# Nanobody variants against an ESAT-6-like protein from Crossiella

Target sequence: MSGQIHGAVSGIAQTGTAATNIAQSIDGHRQRATAQADALSGAWEGQAKVSFDQAFDNWVTGVQRVVASLTELGENVTFASRTYEQQDQDSASGFAGLTSH

Starting nanobody, numbered sequentially along the chain: EVQLLESGGGLVQPGGSLRLSCAASGRTSYISSMGWFRQAPGKGREFVATIAILLDSTYYGDSVKGRFTISRDNSKNTAYLQMNSLRAEDTAVYYCAASTIVGNVLTSESDYDYWGQGTQVTVSS

This is the structural model for those sequences.
């Protein structure tokens, strides 16, 4: 019984860390795409450039919101797992943090 | 392309207060953080404060904690630095900076893509 609780807490912590790492990776790819799009935008003119810039701006802001949300999720999950692990360590294996409310 | 324009610098006595403003213009939808750095004569550029717009958080350099407050006006793409209890060692050129990086603690110059021209703050009797 206690092994399943420890395994679940460890899995939750790993999920929080993975979310934060994925968010950082996504923002890194977004930064590189932005640099390339800025170079392209400087190399052409006209209505096609305006349309591209607008679509790219929408994409950038959408990605930034995903990165922010994923960062907050990862931090919240990581914080929760540390709090739960500390309370479980304070109590015997019978601590029912998941089932007590 | 983002352009940053600082204002509010000047001469002030020790213990006084000053508020710096930084107005962003151009393609500002990308900006997810704004910050302030300063450079005293003969020294490198030092991180002062940053505000993460999307993550709704602030972070301060140790030398200014408790005395300086960074804030922003959501409707004007403007960041502010309220500087209280000013000291002679706060004398520096203050630079506004902006970043497209989504993060809480952007304390390095390399985290910021856009920079203002700087505004002089002088704290002297």
């Amino acid at each position: 019984m206690s092994g399943q609780i420890h395994g679940a807490v460890s899995g939750i912590a790993q999920t929080g860390t993975a979310a934060t790492n994925i968010a950082q990776s996504i923002d890194g790819h977004r930064q590189r795409a932005t640099a390339q799009a800025d170079a392209l935008s400087g190399a052409w003119e006209g209505q096609a450039k305006v349309s591209f810039d607008q679509a790219f701006d929408n994409w950038v802001t959408g990605v930034q919101r995903v990165v922010a949300s994923l960062t907050e999720l990862g931090e919240n999950v990581t914080f929760a797992s540390r709090t739960y692990e500390q309370q479980d360590q304070d109590s015997a294996s019978g601590f029912a943090g998941l089932t007590s409310h | 392309e983002v352009q940053l324009l600082e204002s509010g610098g000047g001469l002030v006595q020790p213990g006084g207060s000053l508020r710096l403003s930084c107005a962003a213009s151009g393609r500002t939808s990308y900006i997810s953080s704004m910050g302030w750095f300063r450079q005293a004569p003969g020294k490198g550029r030092e991180f002062v404060a940053t505000i993460a717009i999307l993550l709704d958080s602030t972070y301060y350099g140790d030398s200014v904690k408790g005395r300086f407050t960074i804030s922003r006006d959501n409707s004007k793409n403007t960041a502010y630095l309220q500087m209280n209890s000013l000291r002679a060692e706060d004398t520096a050129v203050y630079y506004c900076a902006a970043s497209t990086i989504v993060g809480n603690v952007l304390t390095s110059e390399s985290d910021y893509d856009y920079w203002g021209q700087g505004t002089q703050v002088t704290v002297s009797s």

All structures and binding outcomes here are computed predictions, not measurements.

## Variant 1: p.Asn104Arg

What happens when arginine replaces Asn104 in the binder's CDR3 loop?

Result: The swap is predicted to be advantageous, and this variant becomes the parent, the design on which later swaps build. Asn104 hydrogen-bonds to target Glu75, whereas arginine only grazes target Gln24. Binder Arg27 and Val102 also lose their packing against target Asp53 and Asp27, respectively. These contacts do not explain the gain.

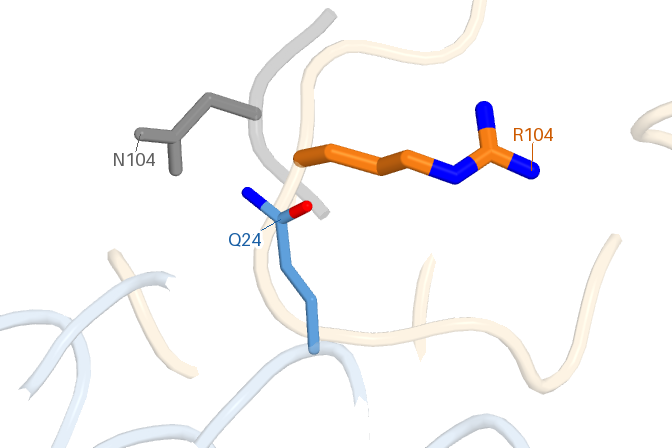
p.Asn104Arg near target Gln24, with the old binder overlaid on the new pose, the old side chain gray, the new one orange and target residues blue. In every panel, a dashed line is a polar contact in that particular model; the description keeps to bonds found in a majority of the models.

## Variant 2: p.Tyr30Met

How does methionine compare with the binder's Tyr30 in CDR1?

Result: It is predicted to be neutral, so the parent stays. Like tyrosine, methionine rests against target Val60 and makes a backbone hydrogen bond to Gln64, and it also packs against Asp57. The aromatic ring appears dispensable.

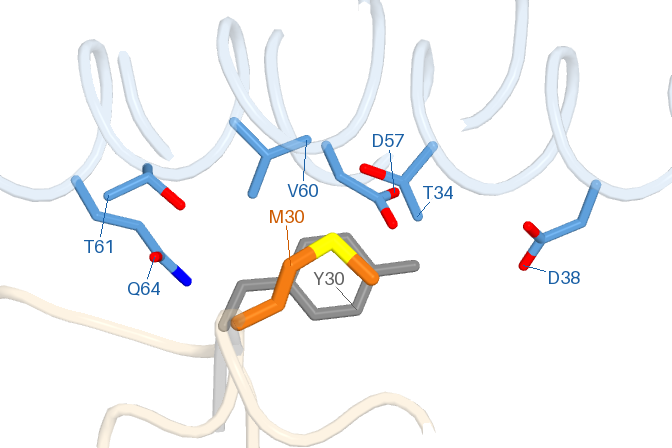
p.Tyr30Met with target Asp57, Val60 and Gln64.

## Variant 3: p.Tyr30Ala

What about alanine at the same position?

Result: This swap is predicted to be severely damaging and is dropped. The model no longer places the binder with confidence. Alanine's methyl group probably cannot cover target Val60 as tyrosine and methionine do.

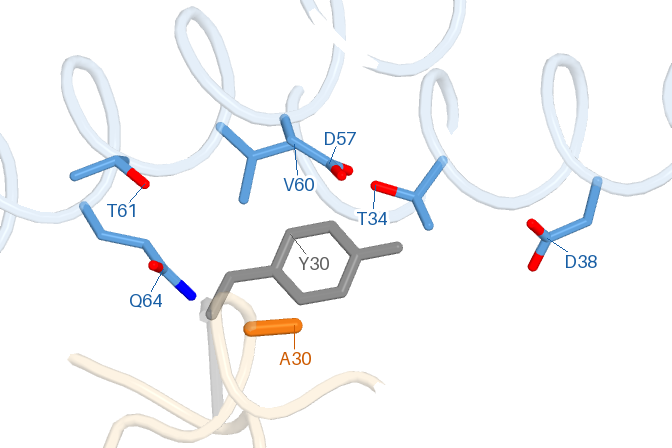
p.Tyr30Ala with target Asp57, Val60 and Gln64.

## Variant 4: p.Ser32Ile

How does isoleucine fare in place of the binder's Ser32 in CDR1?

Result: Isoleucine is predicted to be strongly deleterious, leaving the parent unchanged. Serine only brushes target Gln64, yet the variant has no reliable binding position. A larger, branched side chain may crowd this spot.

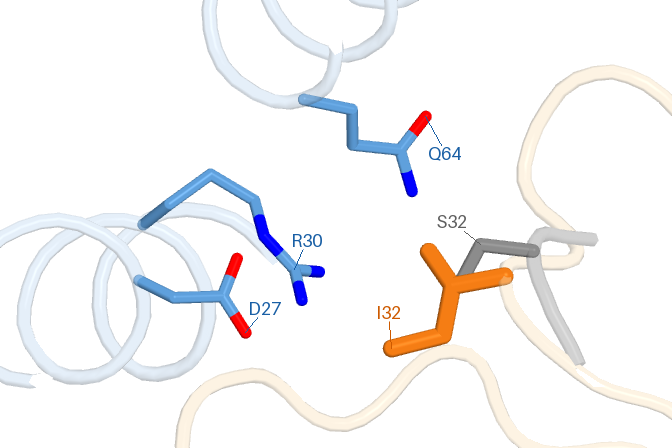
p.Ser32Ile overlaid on the parent's pose, with target Asp27, Arg30 and Gln64.

## Variant 5: p.Tyr30Leu

What does leucine do at binder position 30?

Result: The swap is predicted to be tolerated, with no gain to carry forward. Leucine keeps tyrosine's packing against target Val60 and backbone bond to Gln64, and adds contact with Asp57. Sufficient bulk seems to matter more than exact shape.

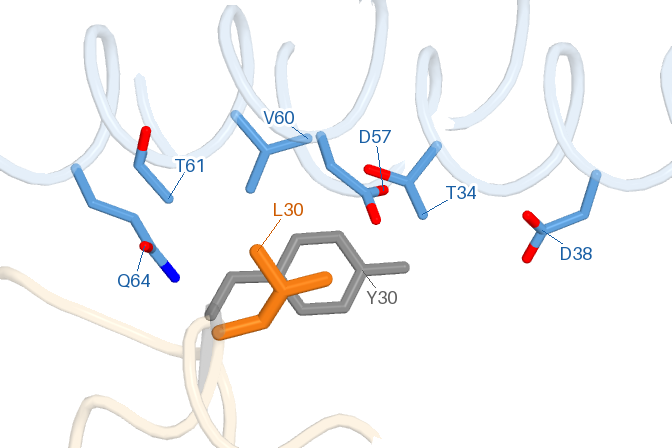
p.Tyr30Leu with target Asp57, Val60 and Gln64.

## Variant 6: p.Val102Thr

What follows when the binder's Val102 in CDR3 becomes threonine?

Result: Threonine is predicted to be neutral, and the parent keeps valine. These similarly shaped residues both nestle against target Gln64, Val67 and Ala68 and form a backbone hydrogen bond to Asp27. The variant's added backbone bond to Gln24 brings no evident benefit.

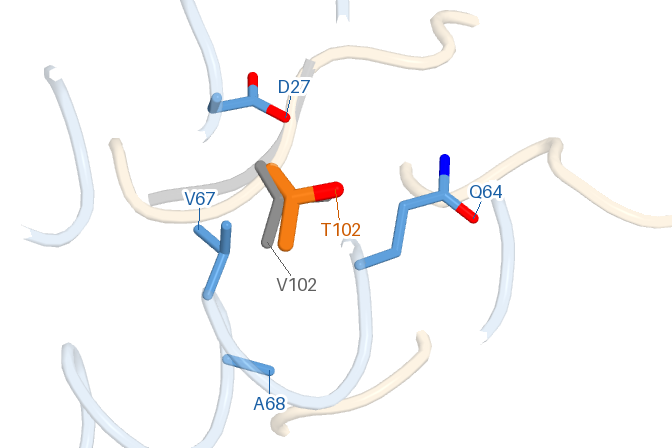
p.Val102Thr with target Asp27, Gln64, Val67 and Ala68.

## Variant 7: p.Leu54Val

How does valine compare with the binder's Leu54 in CDR2?

Result: Valine is predicted to be highly damaging and is set aside. Leucine lies against target Gln64 and Ala68, but with valine the binder's placement becomes uncertain. The shorter side chain may not reach across this patch of helix.

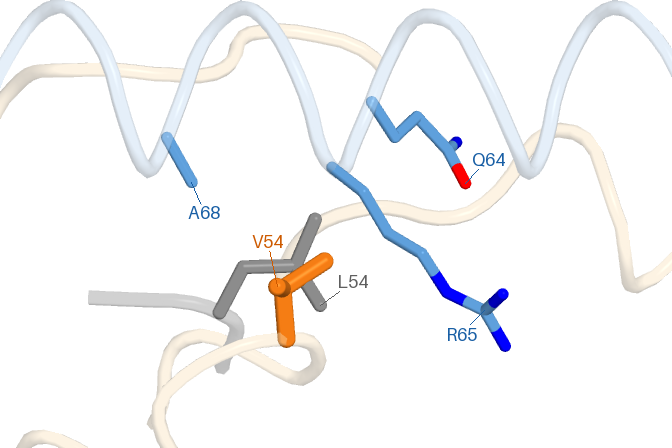
p.Leu54Val with target Gln64, Arg65 and Ala68.

## Variant 8: p.Tyr30Arg

What is the effect of arginine at binder position 30?

Result: Arginine is predicted to be beneficial, making this the new parent. Tyrosine's packing against target Val60 gives way to salt bridges with Asp38 and Asp57, while the backbone bond to Gln64 remains. Binder Arg27 also gains a salt bridge to Asp38 and regains contact with Asp53. A long, positive side chain probably suits this acidic patch better than an uncharged one.

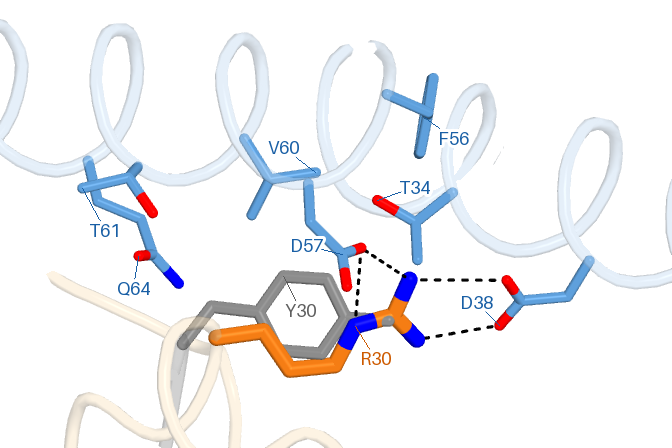
p.Tyr30Arg with target Asp38, Asp57, Val60 and Gln64.

## Variant 9: p.Leu54Arg

How does arginine fare at binder position 54?

Result: Here it is predicted to be strongly deleterious, so leucine stays. Arginine hydrogen-bonds to target Gln64 and packs against Gln64 and Arg65, but gives up leucine's contact with Ala68. Its positive charge also sits close to that of Arg65. Repulsion and lost nonpolar packing plausibly outweigh the new bond.

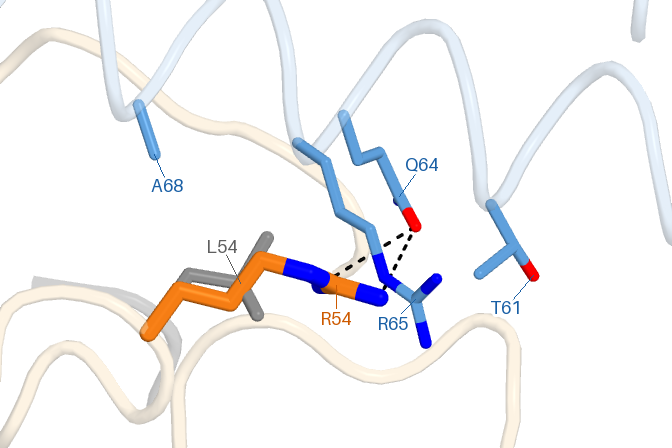
p.Leu54Arg with target Gln64, Arg65 and Ala68.

## Variant 10: p.Thr100Trp

What happens with tryptophan in place of the binder's Thr100 in CDR3?

Result: The swap is predicted to be severely damaging and is discarded. Threonine makes backbone hydrogen bonds to target Arg30 and Gln64, and its side chain also bonds to that arginine. With tryptophan, no dependable arrangement emerges, perhaps because its large ring disrupts this close polar network.

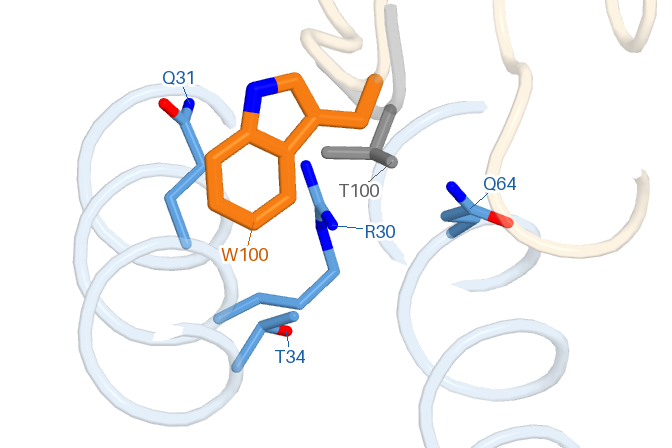
p.Thr100Trp with target Arg30, Gln31, Thr34 and Gln64.

## Variant 11: p.Gly103Ile

What if the binder's Gly103 in CDR3 becomes isoleucine?

Result: This change is predicted to be advantageous and joins the parent. Glycine skims target Gln24 and Thr71, and isoleucine only skims Gln24. The gains lie next door: binder Val102 packs against target Asp27 again, and binder Arg104 forms a salt bridge with target Glu75. Replacing flexible glycine may steady the loop in a shape that favors these contacts.

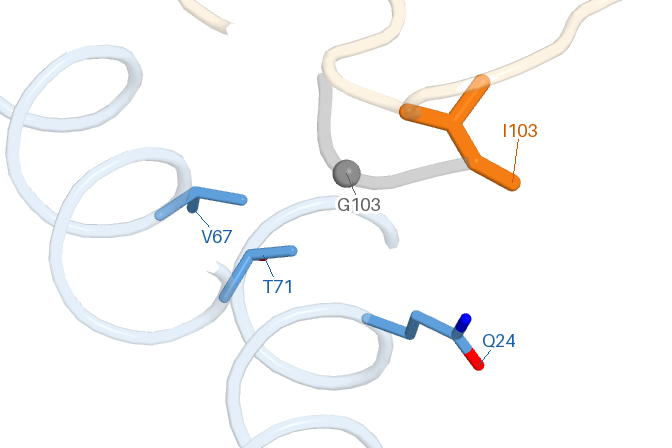
p.Gly103Ile with target Gln24, Val67 and Thr71.

## Variant 12: p.Leu55Glu

How does glutamate fare in place of the binder's Leu55 in CDR2?

Result: Glutamate is predicted to be highly deleterious and is not kept. Leucine covers target Ala68, Thr71 and Glu72, whereas glutamate scarcely meets Ala68. Binder Ile103 gains packing against target Gln24 and Val67, but binder Arg104 loses its salt bridge. Lost nonpolar coverage is a likely cause, perhaps worsened by placing a negative charge near Glu72.

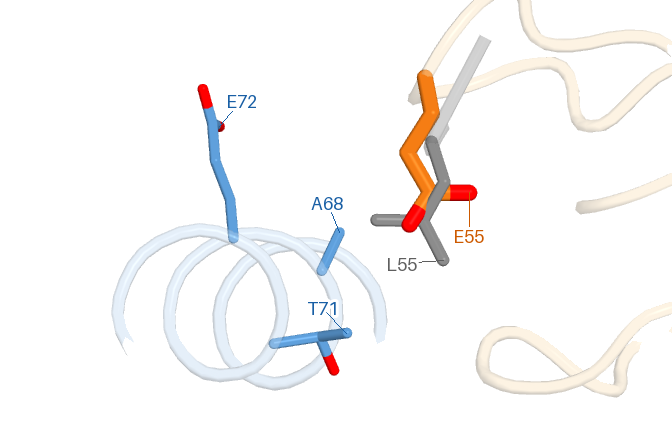
p.Leu55Glu with target Ala68, Thr71 and Glu72.

## Variant 13: p.Ser29Asn

What does asparagine do in place of the binder's Ser29 in CDR1?

Result: It is predicted to be damaging, so serine remains. Serine has only glancing contact with target Asp57, Thr61 and Gln64, and asparagine with just Thr61 and Gln64. So small a difference does not account for the decline.

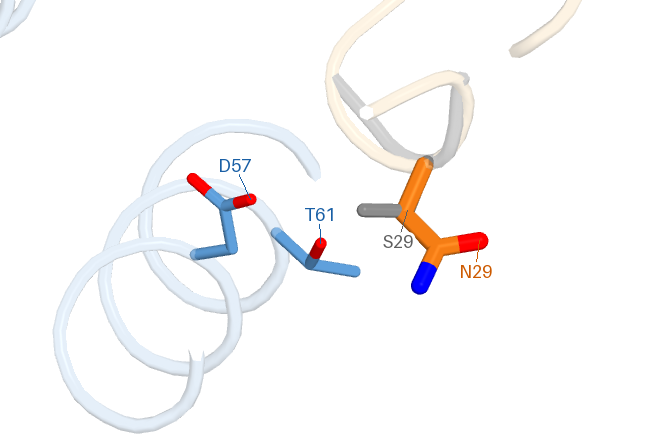
p.Ser29Asn with target Asp57 and Thr61.

## Variant 14: p.Arg104Pro

What is the effect of proline at binder position 104?

Result: Proline is predicted to be severely deleterious, and the parent stands. Arginine's salt bridge to target Glu75 disappears, and proline makes no lasting contact with the target. Unlike arginine or asparagine, it cannot donate a hydrogen bond, and its ring may also distort CDR3.

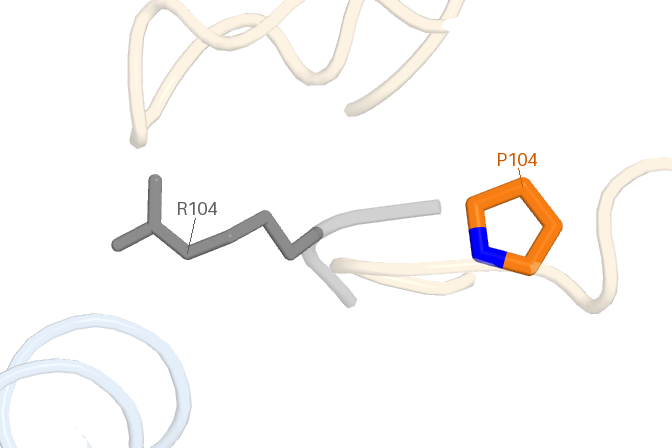
p.Arg104Pro, with the old binder overlaid on the new pose and no target residue close enough to draw.

## Variant 15: p.Leu55Val

How does valine compare with leucine at binder position 55?

Result: The swap is predicted to be strongly damaging and goes no further. Valine keeps leucine's contact with target Ala68 but not those with Thr71 and Glu72, and binder Val102 loses its packing against target Asp27. Taken with the glutamate variant, this suggests that the site needs both reach and nonpolar character.

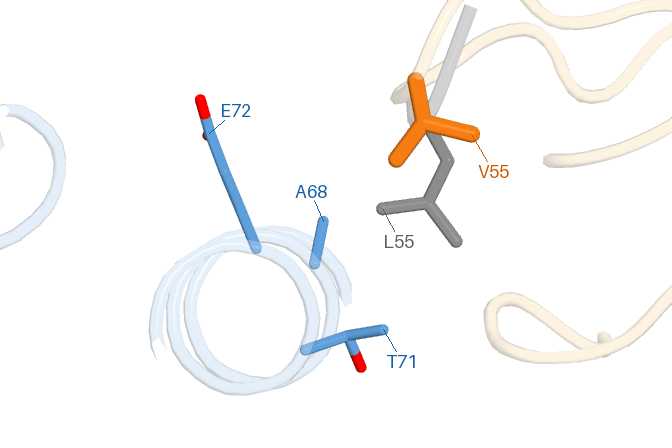
p.Leu55Val with target Ala68, Thr71 and Glu72.

## Variant 16: p.Val102Leu

What happens with leucine at binder position 102?

Result: Leucine is predicted to be highly deleterious, so valine is retained. Valine sits among target Asp27, Gln64, Val67 and Ala68, while the leucine variant cannot be positioned reliably. Since threonine is tolerated, the site seems to favor a compact side chain that branches near the backbone.

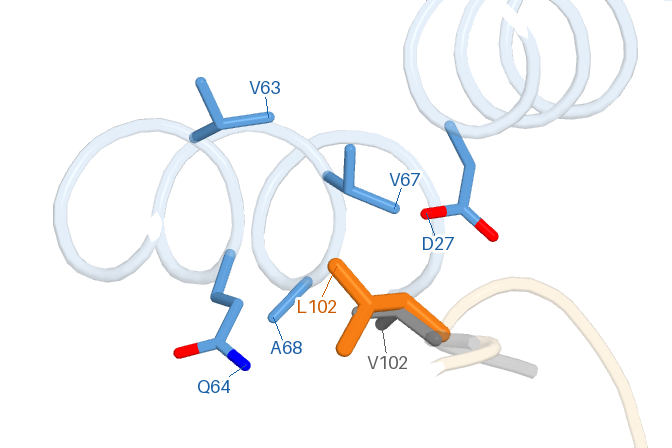
p.Val102Leu with target Asp27, Gln64, Val67 and Ala68.

## Variant 17: p.Ser32Arg

What about arginine at binder position 32?

Result: This swap is predicted to be severely damaging and is left behind. In the current parent, serine hydrogen-bonds to target Gln64. Arginine, like isoleucine, leaves the complex poorly defined, which points to limited room.

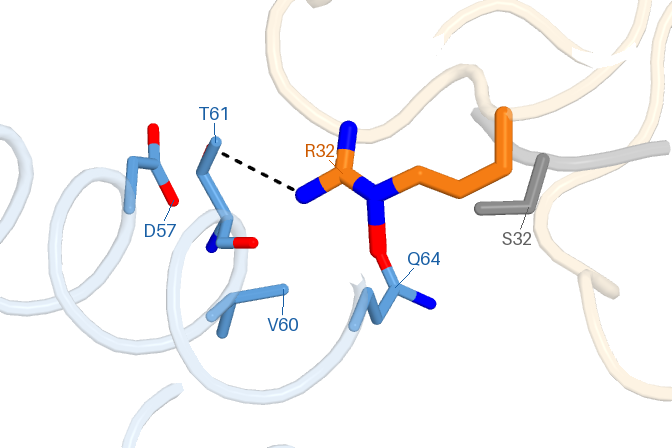
p.Ser32Arg with target Asp57, Val60, Thr61 and Gln64.

## Variant 18: p.Leu54Asn

How does asparagine fare at binder position 54?

Result: Asparagine is predicted to be deleterious, and the parent is unchanged. Leucine's packing against target Gln64 and Ala68 fades to faint contact with those residues and Glu72, although binder Ser29 gains a backbone hydrogen bond to target Thr61. Asparagine branches like leucine, which may explain why it costs less than valine or arginine, but its polar amide seems a poor substitute for a nonpolar tip.

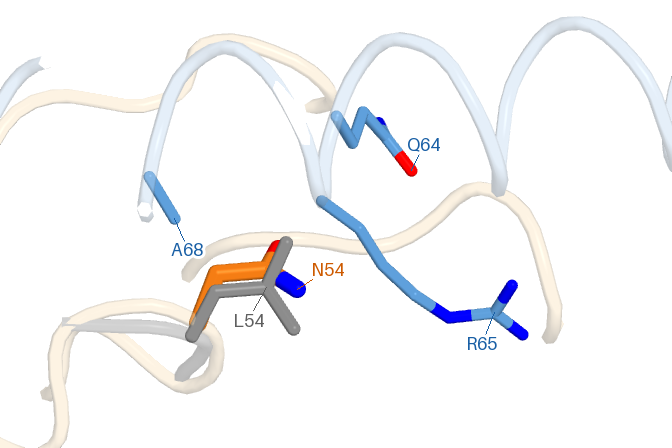
p.Leu54Asn with target Gln64, Arg65 and Ala68.

## Variant 19: p.Ser32Lys

What does lysine do at binder position 32?

Result: Lysine is predicted to be strongly damaging and is not adopted. It removes the serine that bonds to target Gln64, and the model finds no convincing way to seat the binder. Isoleucine, arginine and lysine all fare badly, suggesting that size is the obstacle rather than charge.

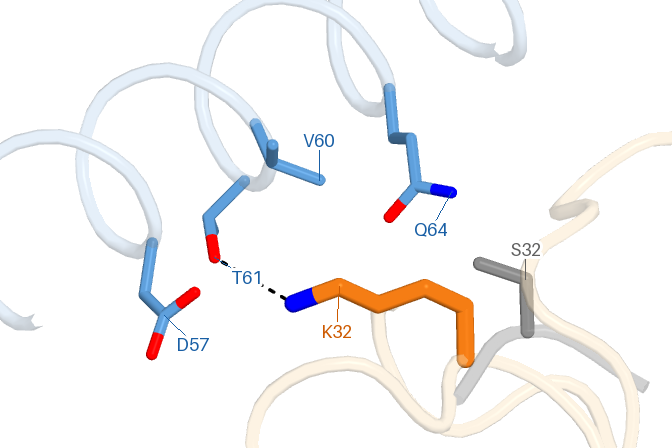
p.Ser32Lys with target Asp57, Val60, Thr61 and Gln64.

## The final design: p.Tyr30Arg + p.Gly103Ile + p.Asn104Arg

The best design overall is variant 11. Together, its swaps are predicted to be highly advantageous over the starting nanobody, and its interface is modelled with confidence.

Final sequence: EVQLLESGGGLVQPGGSLRLSCAASGRTSRISSMGWFRQAPGKGREFVATIAILLDSTYYGDSVKGRFTISRDNSKNTAYLQMNSLRAEDTAVYYCAASTIVIRVLTSESDYDYWGQGTQVTVSS

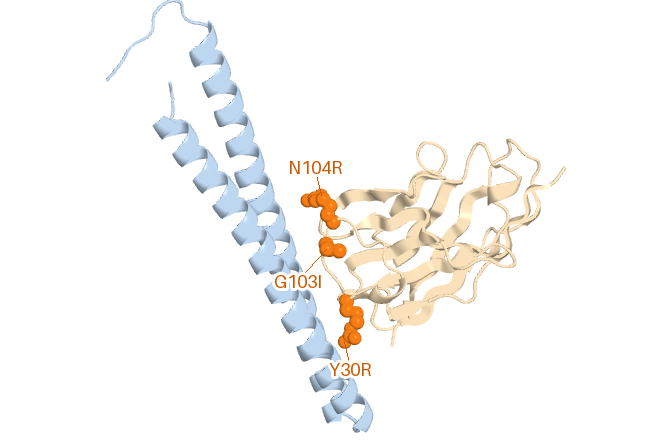
The whole final complex, with the target pale blue, the binder pale orange and side chains that differ from the start shown as orange spheres.

## What this target wants from a binder

In CDR1, the predictions favor long, positive side chains facing target Asp38 and Asp57, supplied by binder Arg27 and Arg30. Bulky uncharged residues at position 30 are second best. Serine is preferred at position 29, and also at 32, where it bonds to target Gln64, a residue contacted by all three loops.

In CDR2, they favor leucine at both 54 and 55, covering the target helix from Gln64 to Glu72.

In CDR3, they favor Thr100 for hydrogen bonds to target Arg30 and Gln64, and compact valine or threonine at 102. Isoleucine is preferred to glycine at 103, and arginine at 104 pairs with target Glu75. Binder Ile101 packs against target Gln31, though no swap tests its importance.

The predictions argue against extra bulk at binder positions 32, 100 and 102, alanine at 30, proline at 104, and shorter, polar or charged replacements for the CDR2 leucines, especially where a new charge would face a like charge on the target.